Interviewer: The target is the flagellar assembly factor FliW, from Nitrospinaceae.

Its sequence is: MKYETARFGSIEIQDKDILLFPGALYGFDQEKEFVILPLDPKVESPMEWLQSLRSRELAFIVTDPFLFVPEYKMVLSDNEMNQLKIESMESVAVRVIVTIPKVHSEMTANLVAPLVINQKNRLSKQVVLTSTEYDTKHSLISSKNKKVSG

The starting minibinder is: NRRRVRRRVRRVVRRLIRALEELIEEEDEDEIEEEFAEIVEEYEEELEEVLEDDREMFIKLKVILSQAGFDPENARYGLENFLEEEDRQ

Folding the sequences together gives this model.
């Protein structure tokens, strides 16, 4: 089916690729259907677009947090597992929203509120990790450059 | 008192929404990112002080602001939804 987007023009999306967020995203309570698209189809990148299928101008940059934070910890409650109909963690994909400012090296990821995707049925949920020390603005490019005064 | 804190949070959020509405009226797209970031940083500091004892609510507001990227319309929309949810409680 064809969808209009501000960034990509008209795109054709098959139903099997549509991610379903029945609870929407925080701050976007009417946004319940998304698709993941390559950031640039000509360049291999860990960054992807999470494009709204309802709002043509709404898209988020997302990435797999385990690529940048190998010890990233996310625990789903029994209720969340049930809501997503997760039968095996092998079917679960995780994405976090990335913010890229003009100064590219200052890009950050929201590790507090991952997107959890059941790849078998496309049921998805934004989970807020209220009992962790993670940040909404975790720096993705800084591990080699410690604090100057440190 | 949680009721007093909630009233303060609503006031701060409403002021932030008005600041974002003024930014939306601005025609210079090159300066919107910088001005948005300054506004968000200032109000997040105020919200952190007000919500010192309610980390869950502070985190929800930070998530809403972070997800807006540098788009003041998306931030305003998310904050209005936050206020509607708080009014239902």
């Amino acid at each position: 089916m064809k969808y209009e987007t501000a960034r990509f023009g008209s795109i054709e999306i098959q139903d099997k690729d549509i991610l379903l967020f029945p609870g929407a995203l925080y701050g976007f309570d009417q946004e319940k259907e998304f698709v993941i698209l390559p950031l640039d189809p000509k360049v291999e990148s860990p960054m992807e677009w999470l494009q709204s299928l309802r709002s043509r101008e709404l898209a988020f940059i997302v990435t797999d947090p385990f690529l940048f934070v190998p010890e990233y910890k996310m625990v789903l409650s029994d209720n969340e597992m049930n809501q997503l109909k997760i039968e095996s963690m092998e079917s679960v994909a995780v994405r976090v929203i990335v913010t890229i400012p003009k100064v590219h090296s200052e890009m950050t990821a929201n590790l507090v509120a991952p997107l959890v995707i059941n790849q078998k049925n496309r049921l998805s949920k934004q989970v807020v990790l209220t009992s962790t020390e993670y940040d909404t603005k975790h720096s993705l490019i800084s591990s080699k450059n410690k604090k100057v005064s440190g | 008192n949680r009721r007093r804190v909630r009233r303060r949070v609503r006031r701060v959020v409403r002021r932030l929404i008005r600041a974002l509405e003024e930014l939306i009226e601005e025609e210079d797209e090159d300066e919107i990112e910088e001005e948005f970031a300054e506004i968000v940083e200032e109000y997040e500091e105020e919200l952190e002080e007000v919500l010192e004892d309610d980390r869950e609510m502070f985190i929800k507001l930070k998530v809403i602001l972070s997800q807006a990227g540098f788009d003041p319309e998306n931030a305003r929309y998310g904050l209005e939804n936050f206020l509607e949810e708080e009014d239902r409680q």

Designer: The structures and the effects of each substitution are computed predictions, not measurements.

Interviewer: The first candidate changes the binder from N to L at position 81, in helix 4. What happens?

Designer: N81 hydrogen bonds to the target's D29. Leucine is predicted to impair binding severely. No reliable pose emerges, so I can only infer that an acidic neighbor suits a polar amide better than a hydrocarbon.

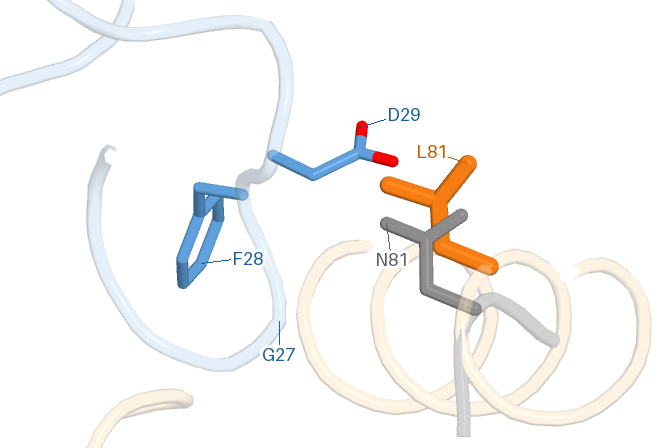
N to L at position 81, with the old side chain gray, the new one orange and target G27, F28 and D29 blue. Here and below, any dashes link polar atoms that lie close in one sampled model; a bond that most other predictions lack is treated as absent in the text.

Interviewer: What about K to Q at position 60, in helix 3?

Designer: K60 rests against the target's Y26. Glutamine is expected to help, and this becomes the best design so far. It still touches Y26, while binder I59 gains contact with target V128. A neutral side chain may sit more comfortably here.

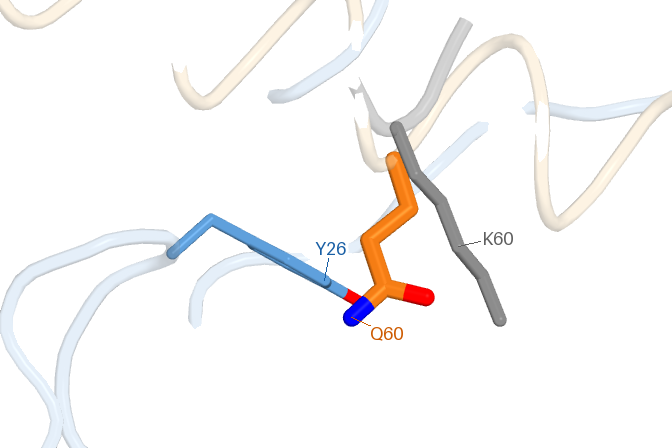
K to Q at position 60, beside target Y26.

Interviewer: With Q60 in place, how does R to H at position 55 fare?

Designer: R55, in helix 3, hydrogen bonds to the backbone of target T132. This candidate is less likely to bind, by the model. Histidine finds no lasting partner, probably for lack of reach. Binder N81 gains a backbone hydrogen bond at target G27, but binder E56 and I59 lose touch with target T130 and V128, respectively.

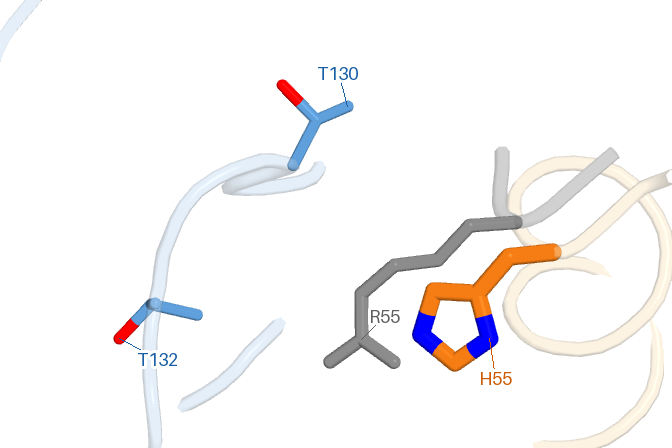
R to H at position 55, with target T130 and T132.

Interviewer: And E to M at position 33, in helix 2?

Designer: E33 lies against the target's P101 and K102 and hydrogen bonds to the K102 backbone. Methionine is predicted to be very damaging. It touches both residues but loses the hydrogen bond, and binder R55 loses its bond to target T132. Packing alone seems insufficient.

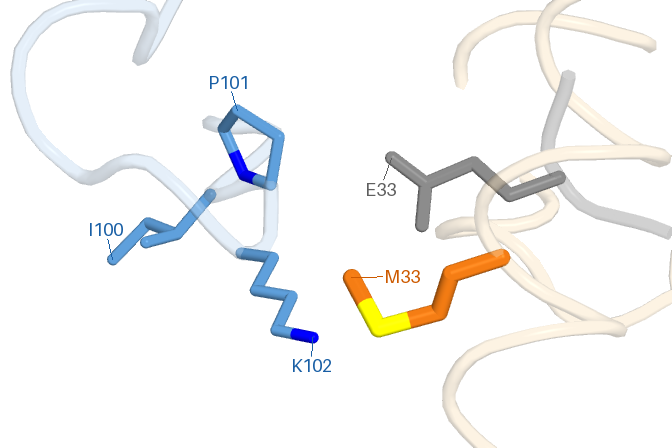
E to M at position 33, with target I100, P101 and K102.

Interviewer: What does E to F at position 33 do?

Designer: It replaces the same glutamate at target P101 and K102, and is predicted to destabilize the complex greatly. The binder's placement is too uncertain to read contacts from. The ring cannot supply glutamate's hydrogen bond and may also be too bulky.

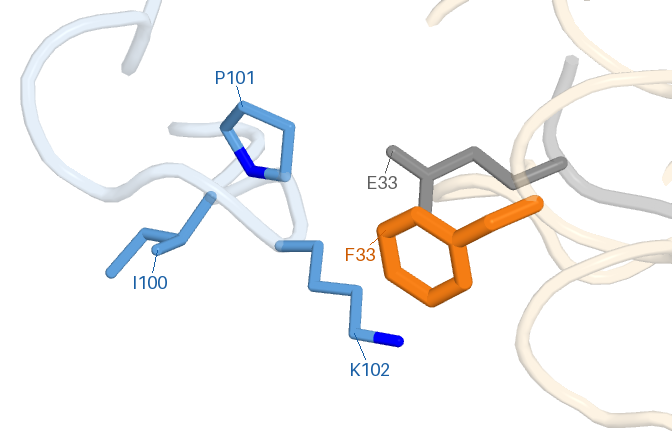
E to F at position 33, near target I100, P101 and K102.

Interviewer: How about D to M at position 30, in the same helix?

Designer: D30 touches the target's K102 and forms a salt bridge with it. Methionine is expected to hurt badly. Its only link to K102 is a backbone hydrogen bond, although binder N81 gains a bond to the backbone of target G27. Losing the charge pair is the likely cost.

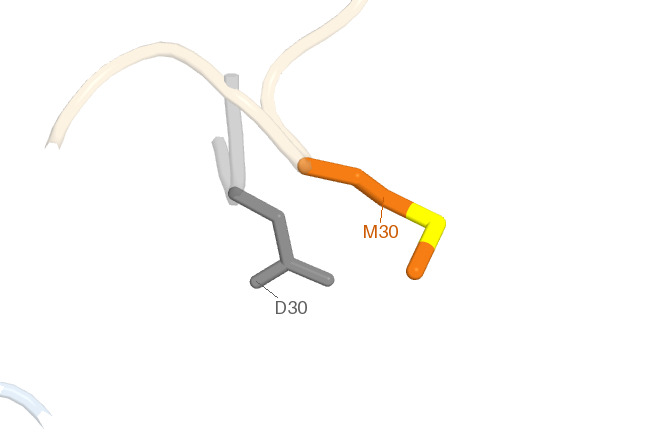
D to M at position 30, with the old binder laid onto the new pose and no target residue close enough to draw.

Interviewer: What follows from G to Q at position 69, in the loop after helix 3?

Designer: G69 only grazes the target's T99. Glutamine is predicted to improve binding and joins Q60 in the best design so far. It reaches target F60, plausibly covering surface that glycine leaves bare. Binder Y77 also gains a hydrogen bond to target D29, while binder K62 loses contact with target T136.

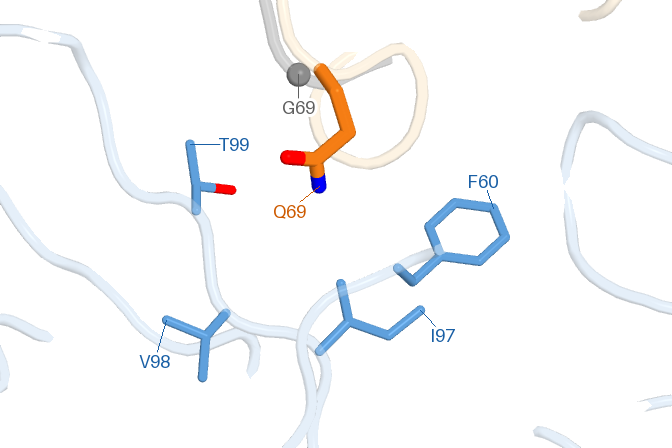
G to Q at position 69, with target F60, I97, V98 and T99.

Interviewer: And Q to S at position 67, in helix 3?

Designer: Q67 touches the target's I97 and hydrogen bonds to its Q126 and Y26 backbone. With serine, the design is far less likely to bind, by the model. S67 touches target F60 but makes neither bond, probably because it is too short. Binder R55 and Y77 lose hydrogen bonds too, and gains elsewhere, including a salt bridge from binder E44 to target K137, apparently cannot compensate.

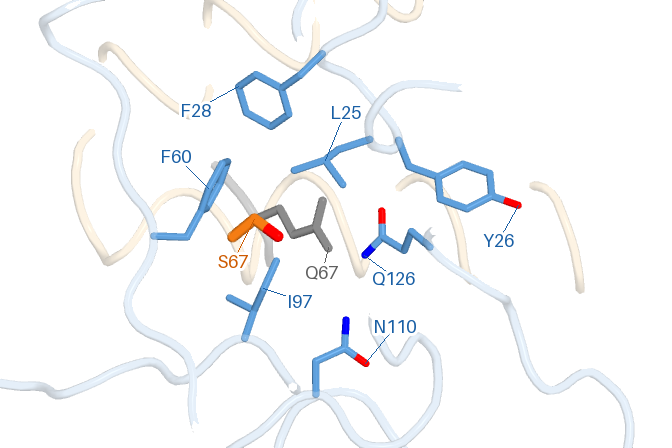
Q to S at position 67, among target residues including Y26, F60, I97 and Q126.

Interviewer: How does K to R at position 62 compare?

Designer: K62, in helix 3, forms a salt bridge with the target's D135. Arginine is predicted to impair binding. It keeps the bridge and adds a hydrogen bond to target T136, so the contacts do not explain the result.

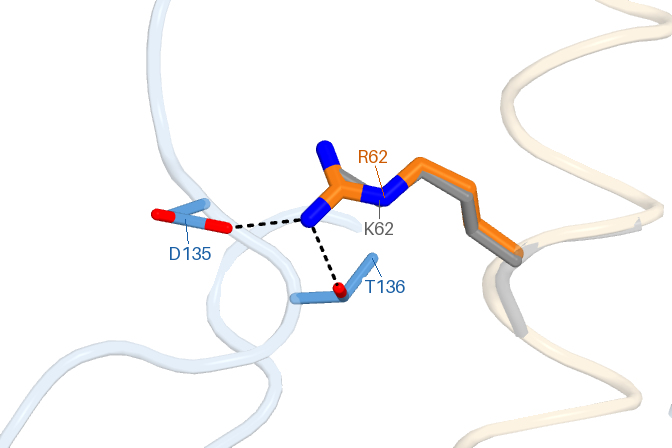
K to R at position 62, with target D135 and T136.

Interviewer: What about Q to F at position 67?

Designer: This removes the glutamine that links target Y26 and Q126 and touches I97. The substitution is predicted to be highly damaging. No dependable pose results, but a large ring unable to make those hydrogen bonds plausibly fits poorly.

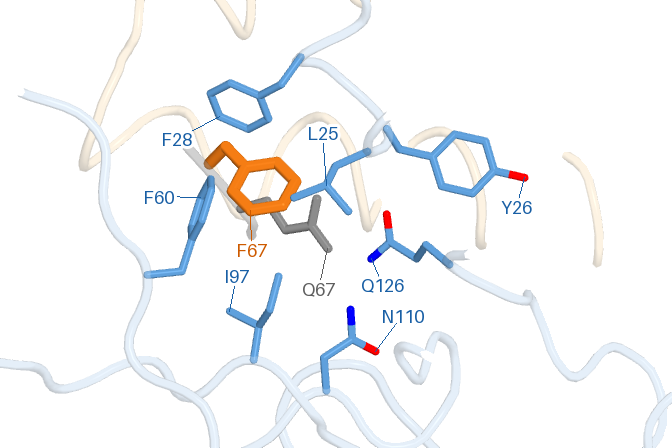
Q to F at position 67, with target residues including Y26, F28, I97 and Q126.

Interviewer: And I to R at position 59, also in helix 3?

Designer: I59 nestles against the target's V112 and V128. Arginine is expected to hurt. It hydrogen bonds to the target backbone at L129 and T132 instead, while binder R55 loses its bonds to target T130 and T132, and binder E56 leaves T130. The new bonds probably do not repay the lost hydrophobic packing and disturbed neighbors.

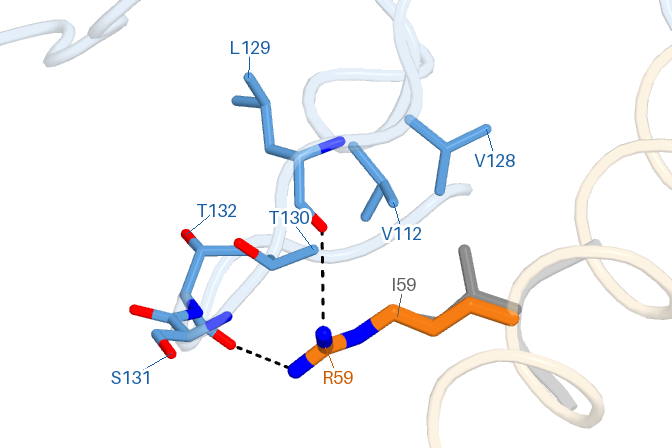
I to R at position 59, with target V112 and V128 through T132.

Interviewer: What happens with E to D at position 33?

Designer: E33 contacts target P101 and K102, bonding to the latter's backbone. Aspartate is predicted to destabilize the complex. It forms a salt bridge with K102 but gives up the packing and backbone bond, and binder R55 loses its bond to target T130. Charge alone seems insufficient when the side chain is a carbon shorter.

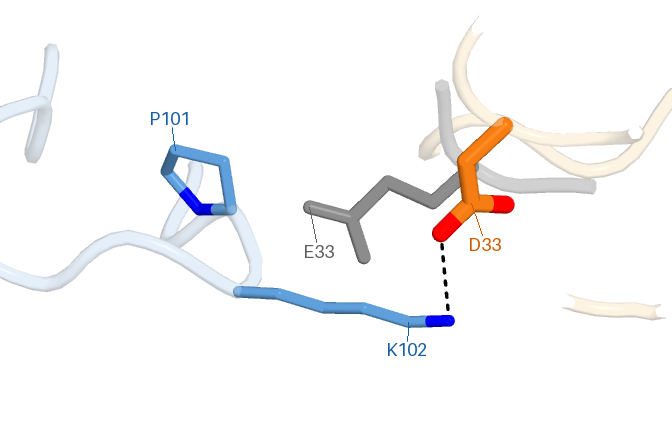
E to D at position 33, beside target P101 and K102.

Interviewer: And E to L at position 33?

Designer: Again the starting point is glutamate against target P101 and K102. Leucine makes binding much less likely, by the model. It retains only packing against K102. Taken together, the variants suggest that this position needs both glutamate's length and its polar tip.

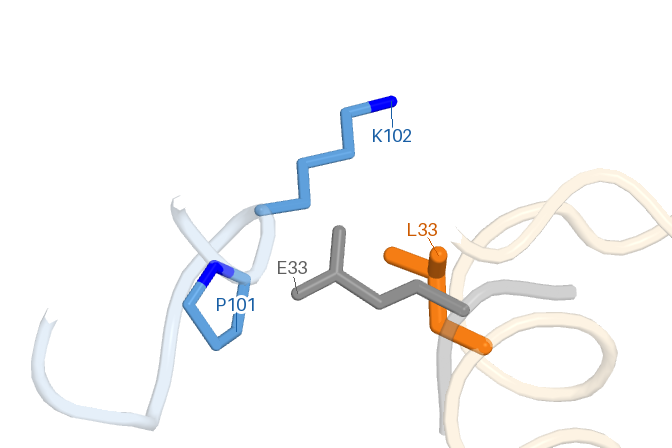
E to L at position 33, with target P101 and K102.

Interviewer: How does K to H at position 62 fare?

Designer: K62 pairs with the target's D135. Histidine is predicted to impair binding sharply. It hydrogen bonds to target T136 and touches T136 and K137, but the salt bridge disappears, and binder E33 loses contact with target P101. Shorter and mostly uncharged, histidine is probably a poor partner for D135.

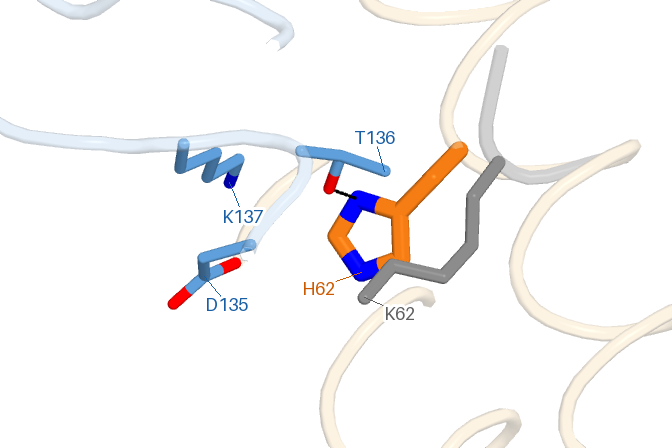
K to H at position 62, with target D135, T136 and K137.

Interviewer: What about E to D at position 29, in the binder's helix 2?

Designer: E29 just brushes the target's K102. Aspartate is predicted to be tolerated, with essentially no change, and is not carried forward. It has no consistent target contact, and there was probably little to lose.

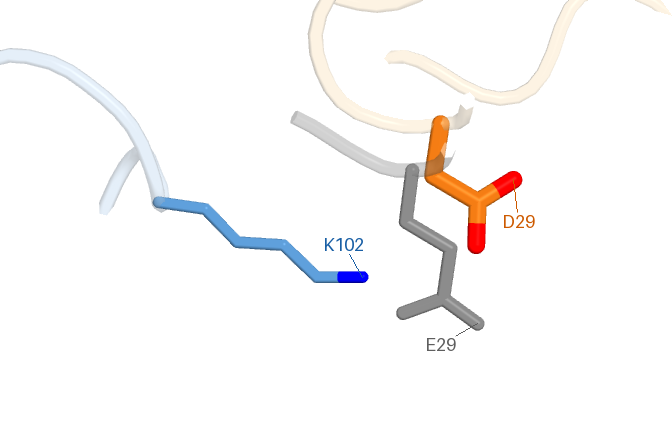
E to D at binder position 29, with target K102.

Interviewer: And Q to N at position 67?

Designer: Q67 bonds to the target's Y26 backbone and Q126 while touching I97. Asparagine is predicted to be advantageous and enters the best design so far. It preserves both bonds and lies against target F28 instead of I97. Binder S66 now touches target T136, and binder Q69 touches target T99. The shorter amide may let the surfaces settle closer while keeping bonds that serine and phenylalanine do not supply.

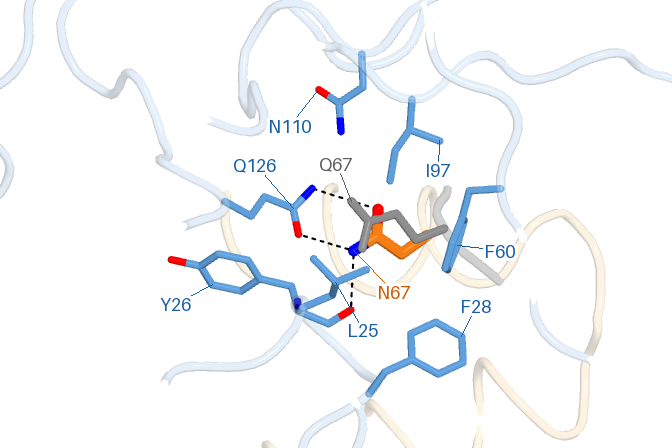
Q to N at position 67, among target residues including Y26, F28, I97 and Q126.

Interviewer: What does S to D at position 66 do?

Designer: S66, in helix 3, sits against the target's T136. Aspartate is expected neither to help nor to hurt, so serine stays. D66 keeps that contact and adds a hydrogen bond to target N110 and a salt bridge with target K137. The cost of stripping water from its charge may cancel those gains.

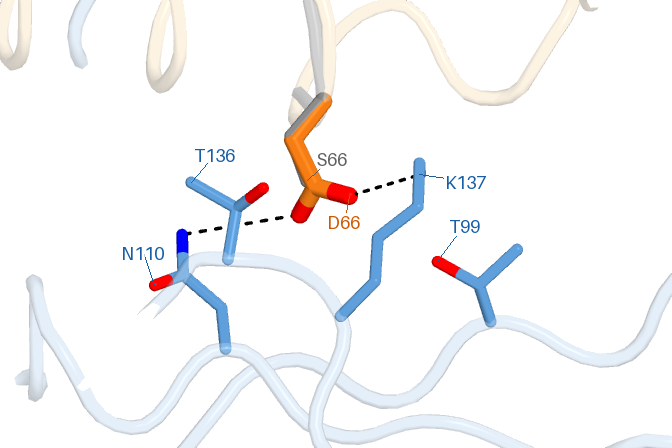
S to D at position 66, with target T99, N110, T136 and K137.

Interviewer: Which design comes out best overall?

Designer: It combines K to Q at position 60, G to Q at position 69 and Q to N at position 67. By the model, it is far more likely to bind than the starting design, and its interface is confidently predicted.

Its sequence is: NRRRVRRRVRRVVRRLIRALEELIEEEDEDEIEEEFAEIVEEYEEELEEVLEDDREMFIQLKVILSNAQFDPENARYGLENFLEEEDRQ

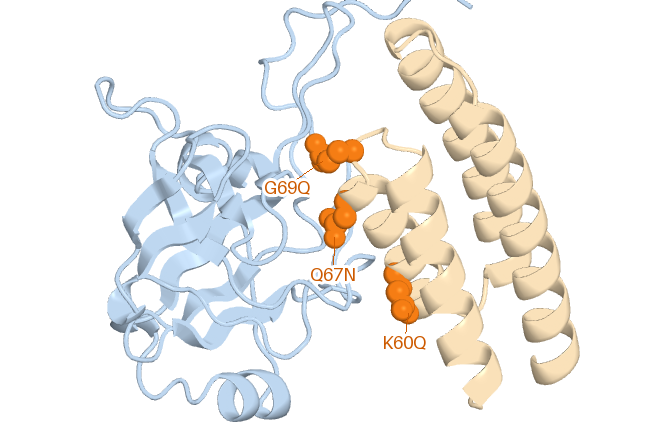
The whole final complex, with the target pale blue, the binder pale orange and side chains that differ from the start as orange spheres.

Interviewer: What does this target want from a binder?

Designer: The predictions favor a helix 3 with a hydrophobic face and well-placed amides. Binder I59 meets target V112 and V128, while binder V63 and I64, neither varied here, meet target Y26. Glutamine is favored over lysine at position 60, also against Y26, and asparagine at 67 links the target's Y26 backbone and Q126. In the following loop, glutamine at 69 reaches target F60 and T99.

Around that center, they favor particular polar side chains: binder E33 for the target's K102 backbone, K62 for target D135 and N81 for target D29. They also favor keeping binder D30 and R55, although neither shows a steady contact in the final complex. Binder positions 29 and 66 tolerate aspartate without benefit.

The predictions argue against hydrophobic replacements at 30, 33, 67 and 81, arginine at 59, and side chains too short to keep their hydrogen bonds, such as serine at 67. Even preserving charge at 33 or 62 is not enough, and extra contacts alone do not mean better predicted binding.